Ranking minibinder variants against a streptococcal DUF5085 protein

The surface this minibinder covers is an exposed strand edge near the N-terminus of a DUF5085 family protein from Streptococcus, together with a neighbouring patch of loops. The binder has 65 residues. All structures and outcomes here are computed, so take them as likely predictions that no measurement has verified.

Target sequence: MILETQIQMTHLMMDQVQIRPDELLELFAHTELLPYTEGIYKDGPTIFEMIPTQFDEERQDVTVYIPVISETASTSQLTYLPSLSIDGISQRVLFAEGLDERLYEMKNYIREKGWELQDKLYLVLIPVYDDLFVDLIIPVEK

Starting binder: STDKQLIISISAYPINEFDKFIKKLEEIAEEFKKENDYDGEADVILHPTLSPDRVTFWFIITLRQ

Structure prediction before any mutation:
């Protein structure tokens, strides 16, 4: 079910990386270990920002946002951002079922509303027992 | 009309101050309802984030239309 969704986070660490499509879960696991390996105090979910026009490419640019409890000094690896605000639509899906059909539905929803489709997709990976859910968020300008 | 959702984190609270965390969560949910002229009860889902010396939370607030 499509929802009108806002993300509002204060204090984040950010990184920009290039990955192959099959490396996203490894990247997610790395960010979930940061509190134990780097002393990063997460206070929210890892958020991935991807570029849909790159999805057919072997290497894809991904921006990683890691919400943290307070202002934190930037390092050589992680840049501090004071905030992230996203206004868009979202749909929760099972990662194992693939994302293409749901993304197609969401893009059609945006076009039917007459809203501007941006070349951005946000993903929030949510493990629940043995399942992996993904909140797909497409930002819009109304 | 389409359901509205807010995904947000709250600044970390010590575990022994959980009552203050719950009060802040309720304030955020009421403000989100007010911003959307919503009269019903909001659905709230809490997600813990673990770290070596504290627990923090993020949450999803949903207003069903």
């Amino acid at each position: 079910m499509i929802l009108e969704t806002q993300i509002q986070m204060t204090h984040l660490m950010m990184d920009q990386v290039q990955i192959r499509p099959d490396e996203l879960l490894e990247l997610f696991a790395h960010t979930e270990l940061l509190p134990y390996t780097e002393g990063i105090y997460k206070d929210g979910p890892t958020i991935f920002e991807m570029i849909p026009t790159q999805f057919d490419e072997e290497r894809q640019d991904v921006t990683v946002y890691i919400p943290v409890i307070s202002e934190t000094a930037s390092t050589s690896q992680l840049t501090y951002l004071p905030s992230l605000s996203i206004d868009g639509i979202s749909q929760r899906v099972l990662f194992a079922e693939g994302l293409d059909e749901r993304l197609y539905e969401m893009k059609n929803y945006i076009r039917e509303k007459g809203w501007e489709l941006q070349d951005k997709l946000y993903l929030v990976l949510i493990p629940v027992y043995d399942d992996l859910f993904v909140d797909l968020i497409i930002p819009v300008e109304k | 009309s389409t359901d509205k959702q807010l995904i947000i984190s709250i600044s970390a609270y010590p575990i022994n101050e959980f009552d203050k965390f719950i009060k802040k969560l309720e304030e955020i949910a009421e403000e989100f309802k007010k911003e959307n002229d919503y009269d019903g009860e909001a659905d709230v889902i809490l997600h813990p984030t673990l770290s070596p010396d504290r627990v923090t939370f993020w949450f999803i607030i949903t207003l069903r239309q």

At the start, binder D3, Q5 and I7 pair with target E4, Q6 and Q8 through backbone hydrogen bonds. The binder's second and third strands and the loop between them lie against target P35, Y36, K42 to P45, I69 and I126. Each candidate is made from the running best and compared with it, and its replacements carry forward only if it ranks higher.

The first candidate combines F32H and L50M, and computed binding goes down. Position 32, in the binder's helix, only grazes target Q6 with either ring. On the second strand, L50 brushes target Y36, and methionine adds a faint contact with P35. These small differences don't explain the drop, and neither replacement can be blamed alone.

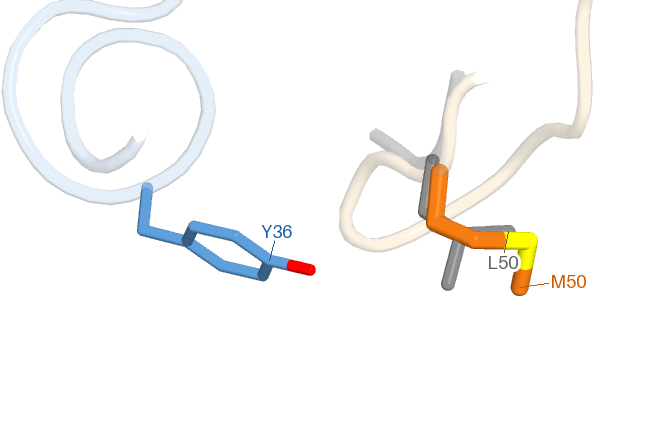
L50M beside target Y36, with the old side chain in gray, the new one in orange and the target in blue. Only one of the repeated predictions is pictured each time, with dashes for its possible hydrogen bonds; some don't hold up in repeat predictions, and the text doesn't count them.

S51I leaves predicted affinity about where it was. On the second strand, serine only skims target P35, Y36 and Y41. Isoleucine sits against target Y41 and I69, and binder T56 gains a side-chain hydrogen bond to target D43, but the extra contact brings no clear benefit.

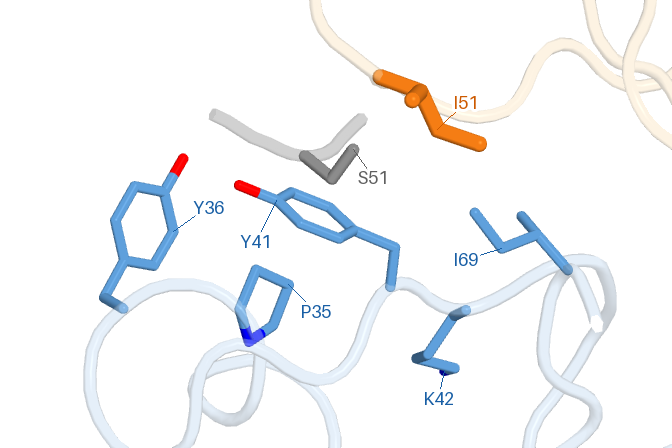
S51I among target P35, Y36, Y41, K42 and I69.

With Q5H and D53V together, the design is predicted to bind far worse. Besides pairing its backbone, binder Q5 rests on target L3 and T5 and hydrogen bonds to T5 and S90, while binder D53, in a loop, hardly reaches target Y41. The variant cannot be placed reliably, so its contacts are unknown. Position 5 is the natural suspect, though the pair cannot establish that.

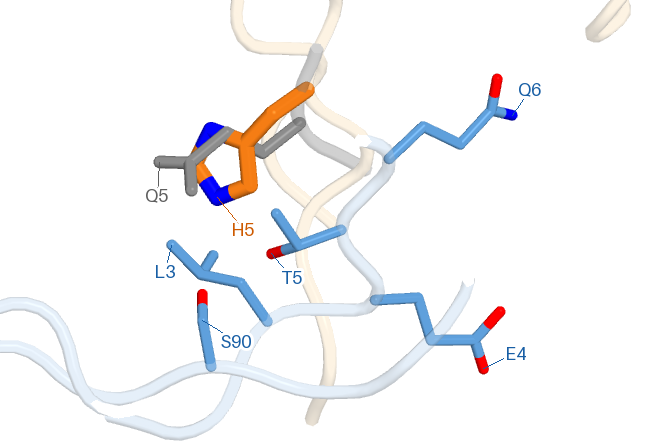
Q5H, laid onto the earlier design's pose, with target L3, E4, T5, Q6 and S90.

Next comes S51Y, and the modelled interaction gets stronger. In place of serine's glancing contacts, tyrosine lies against target P35 and Y41 and hydrogen bonds to the backbone of K42. Binder T56 also gains contact with target I69, and binder W58 with target D43. A ring with a polar tip plausibly suits this mix of nonpolar side chains and exposed backbone. This becomes the running best.

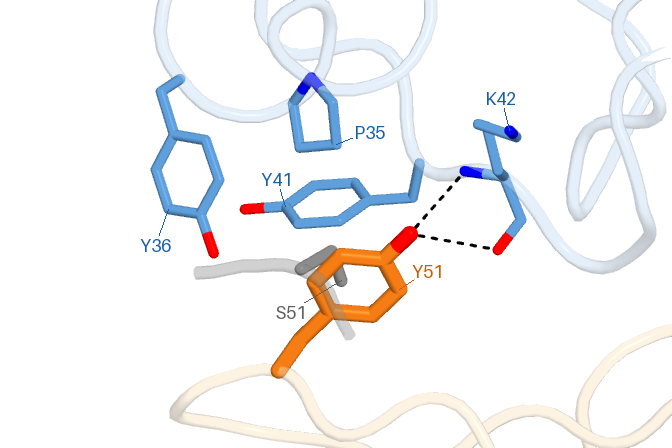
S51Y with target P35, Y36, Y41 and K42.

F32W makes no real difference to computed binding. The larger ring reaches from the helix to rest on target Q6, which phenylalanine only brushes, while the salt bridge from binder K4 to target E4 disappears. F32 stays.

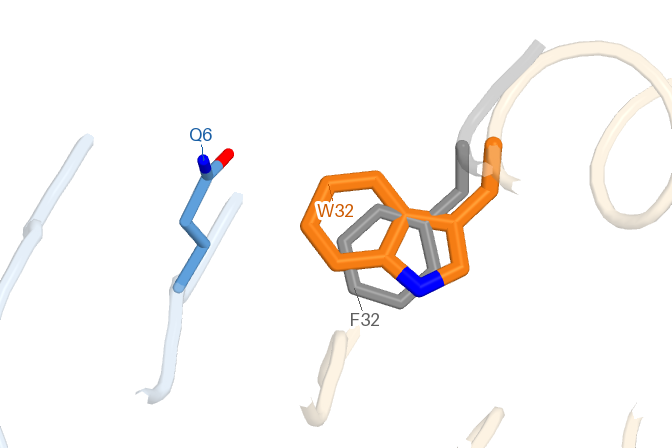
F32W next to target Q6.

Predicted affinity rises with F57G. This third-strand position makes only marginal contact with target D43 before and after. Elsewhere, binder K4, Y51 and W58 lose packing against target E4, P35 and D43 respectively, so the contacts don't account for the gain. Removing the ring may let the sheet settle differently, but that is a guess. G57 joins Y51 in the running best.

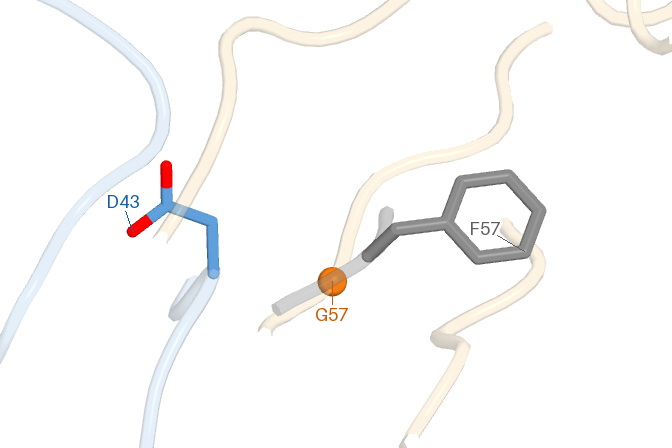
F57G next to target D43.

For Q5V, the predicted effect is negative. Valine keeps both the packing against target L3 and T5 and the backbone pairing with E4 and Q6, so no lost contact explains it. One possibility is that a purely nonpolar side chain is a poor neighbour for the hydroxyls of target T5 and S90.

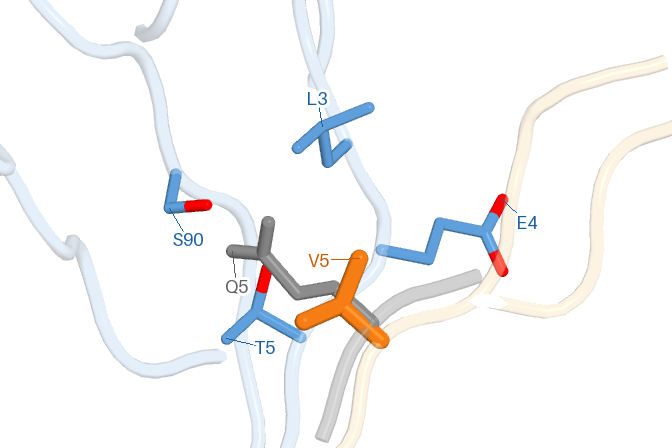
Q5V with target L3, E4, T5 and S90.

At the same position, Q5S is predicted to bind about as well as the running best. Serine gives up glutamine's packing on target L3 and T5, but keeps the backbone pairing and hydrogen bonds to T5. The polar contact may make up for the smaller surface. Q5 is retained.

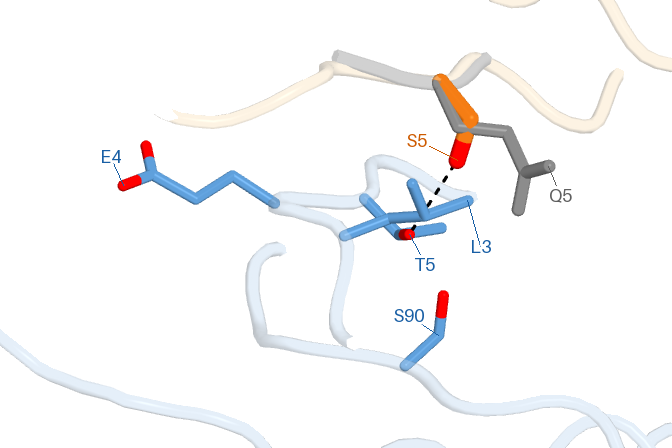
Q5S with target L3, E4, T5 and S90.

The modelled interaction gets weaker with D3L. In the binder's N-terminal loop, aspartate lies against target L3 and pairs its backbone with target E4. Leucine does both and also reaches target M1, so the contacts give no reason for the decline. Perhaps a charged side chain is better suited to the water around the chain ends.

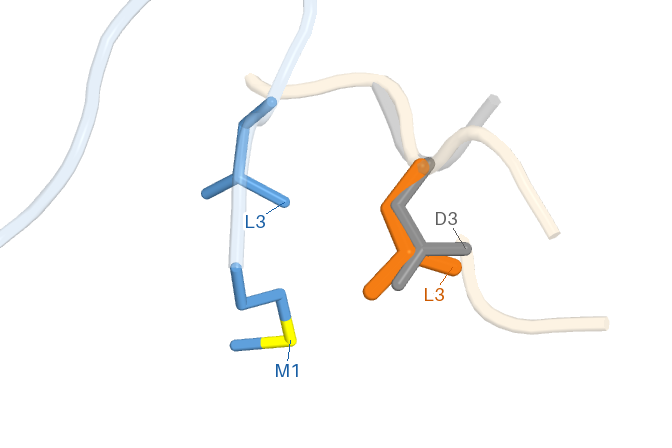
Binder replacement D3L beside target M1 and L3.

With F32T, predicted affinity falls sharply. Phenylalanine's light touch on target Q6 is gone, as is the salt bridge from binder K4 to target E4. F32W loses that bridge without penalty, so it is an unlikely cause. More plausibly, a large ring on the helix supports the binder's own fold and holds its first strand in position.

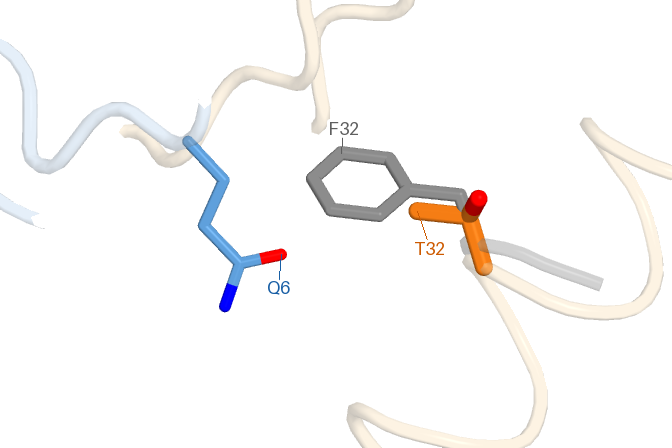
F32T next to target Q6.

The next candidate carries S9N, and computed binding goes up. In the running best, this first-strand serine only skims target Q8, M9, T10 and D43. Asparagine fits against M9 and D43 and hydrogen bonds to the backbones of T10 and D43. Its amide seems to have the reach to link the target's edge strand with the adjacent loop. N9 is carried forward.

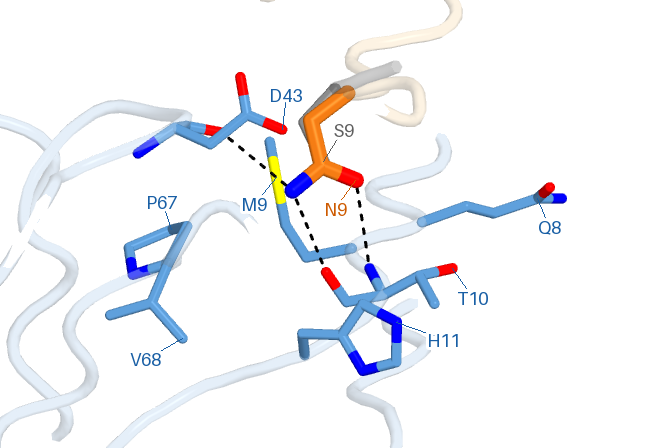
S9N among target Q8, M9, T10, H11, D43, P67 and V68.

The predicted effect of K4H is neutral. Lysine on the first strand forms a salt bridge with target E4, which histidine hardly contacts, and binder T2 also loses its packing on target L3. This again suggests that the charge pair contributes little, as is common for exposed salt bridges.

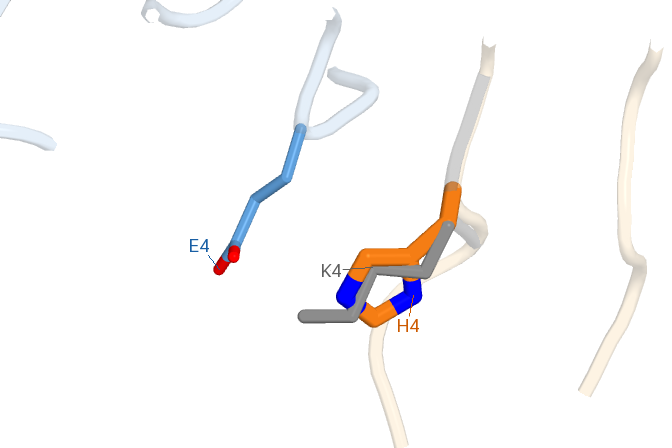
Binder replacement K4H opposite target E4.

Y51V leaves the modelled interaction about as strong as before. Valine keeps the contact with target Y41 but loses the hydrogen bond to the K42 backbone. Binder P52 and W58 gain packing on target Y41 and D43 respectively, while binder I7 loses it on target T5, and binder R54 and T56 on target I69. Tyrosine's hydrogen bond therefore looks dispensable in this background, although Y51 stays.

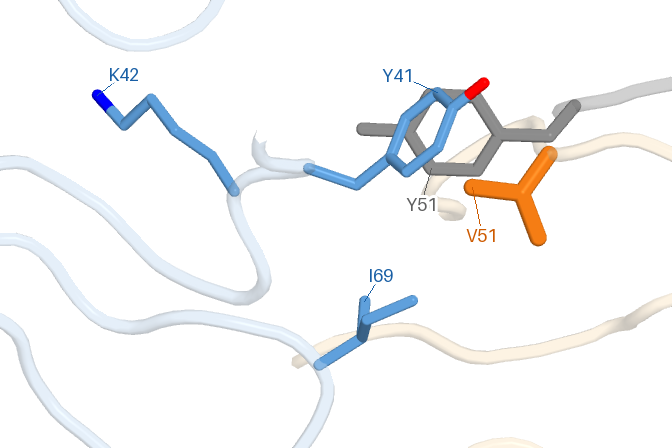
Y51V with target Y41, K42 and I69.

Pairing T2S with Q5R gives a candidate predicted to bind worse. In the N-terminal loop, threonine rests on target L3 and E4 and hydrogen bonds to Y109, whereas serine has just a hydrogen bond to E4. Arginine preserves glutamine's contacts but brings a positive charge close to target R92. Repulsion, the lost threonine contacts or both could be responsible.

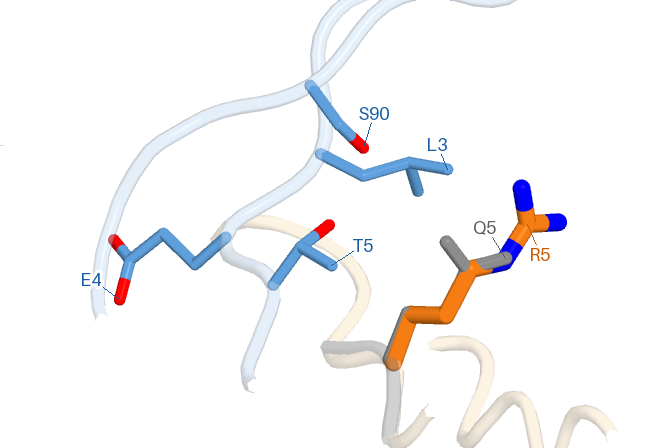
Q5R with target L3, E4, T5 and S90.

I8G and T56A arrive together, and predicted affinity rises. On the first strand, isoleucine's packing against target Q8 gives way to faint contact with Q8 and M9. On the third, alanine still meets target I69 but drops threonine's packing and hydrogen bond with D43. The gains appear elsewhere: binder S11 hydrogen bonds to target H11, and binder A12 pairs its backbone with target I69. Smaller side chains may let that binder loop move closer, though neither replacement can take the credit alone. Both enter the running best.

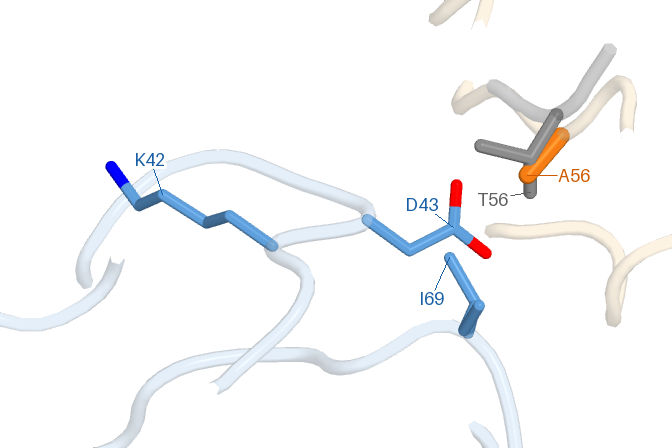
T56A with target K42, D43 and I69.

Computed binding holds steady with S11P plus R64I. Proline trades the loop serine's hydrogen bond to target H11 for packing against T10 and H11, and binder Q5 picks up a hydrogen bond to target T5. Position 64, in the binder's tail, has no lasting target contact as either residue.

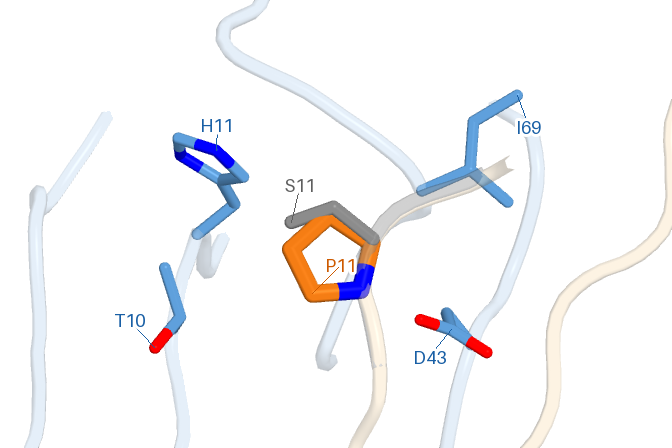
S11P, from the candidate that also carries R64I, with target T10, H11, D43 and I69.

With L6M, predicted affinity is essentially unchanged. Leucine on the first strand lies across target Q6 and Q8, while methionine keeps only Q8. A hydrogen bond appears between binder Q5 and target T5, which may offset the loss. L6 remains.

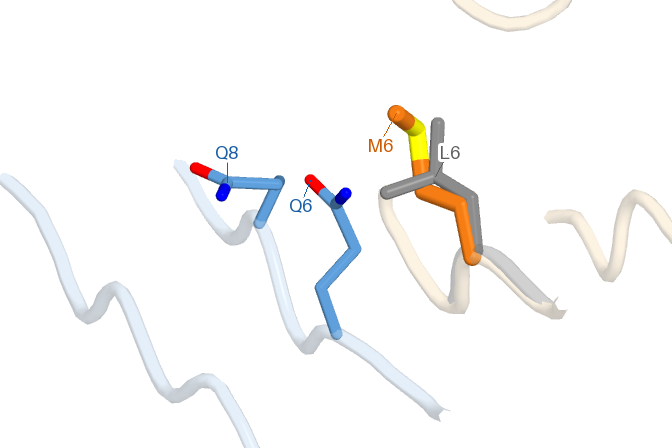
Binder replacement L6M beside target Q6 and Q8.

T2V has little effect on computed binding. Valine has threonine's shape without its hydroxyl, so the hydrogen bond to target Y109 becomes a packing contact. It stays against target E4 but leaves L3, and binder K4 loses its salt bridge. Shape may matter more than polarity here.

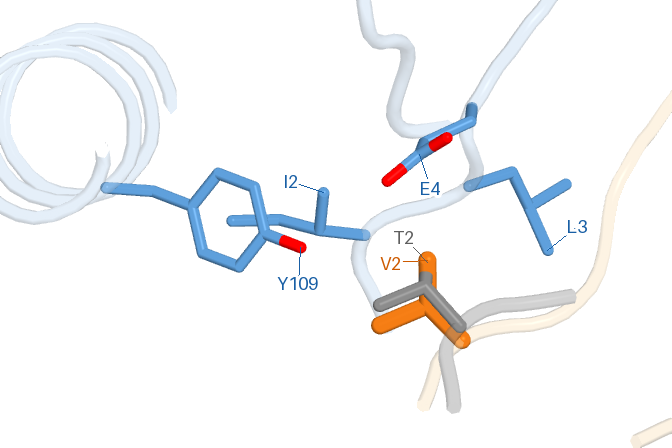
Binder replacement T2V with target I2, L3, E4 and Y109.

On its own, S11P leaves the modelled interaction much the same. Again the hydrogen bond to target H11 is exchanged for packing on T10 and H11. The trade seems even, which suggests that R64I masks nothing in the earlier pair.

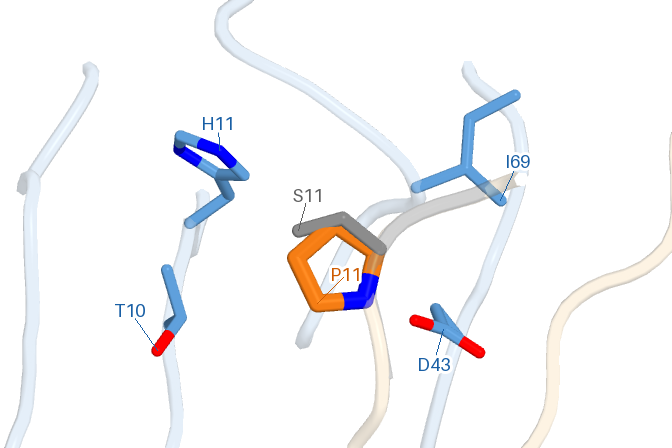
S11P alone, with target T10, H11, D43 and I69.

The top-ranked design is thus the candidate that adds I8G and T56A to S51Y, F57G and S9N. It is predicted to bind far better than the start, and its interface is modelled with confidence.

Its sequence: STDKQLIGNISAYPINEFDKFIKKLEEIAEEFKKENDYDGEADVILHPTLYPDRVAGWFIITLRQ

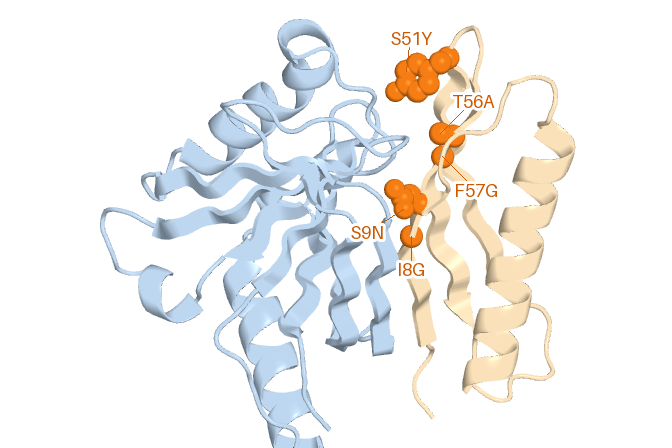
The final complex, with the target in pale blue, the binder in pale orange and the side chains that differ from the start as orange spheres.

For this target, the predictions favor a binder that pairs with the edge strand and also engages the loops beside it. The backbones of binder D3, Q5 and I7 carry the pairing, and that of A12 adds a hydrogen bond to target I69. Binder position 9 does better with asparagine, whose amide reaches the target's backbone. Position 5 suits glutamine or serine, position 3 prefers aspartate to leucine, and position 6 takes leucine or methionine. There is latitude at position 2 (threonine or valine), 4 (lysine or histidine) and 11 (serine or proline).

Over the target's loops, the predictions favor tyrosine at binder position 51 against target Y41, with valine comparable in a later background. Binder W58 covers target G44, P45 and I126, though it is never varied. Small residues are favored nearby: glycine at binder position 57, whose backbone hydrogen bonds to target D43 in the final design, and G8 with A56 as a pair. Keep a large aromatic at binder position 32 despite its modest target contact. The replacements to avoid are F32T, Q5V and D3L and, less certainly because each comes with a second change, Q5H, F32H and an arginine at position 5 next to target R92.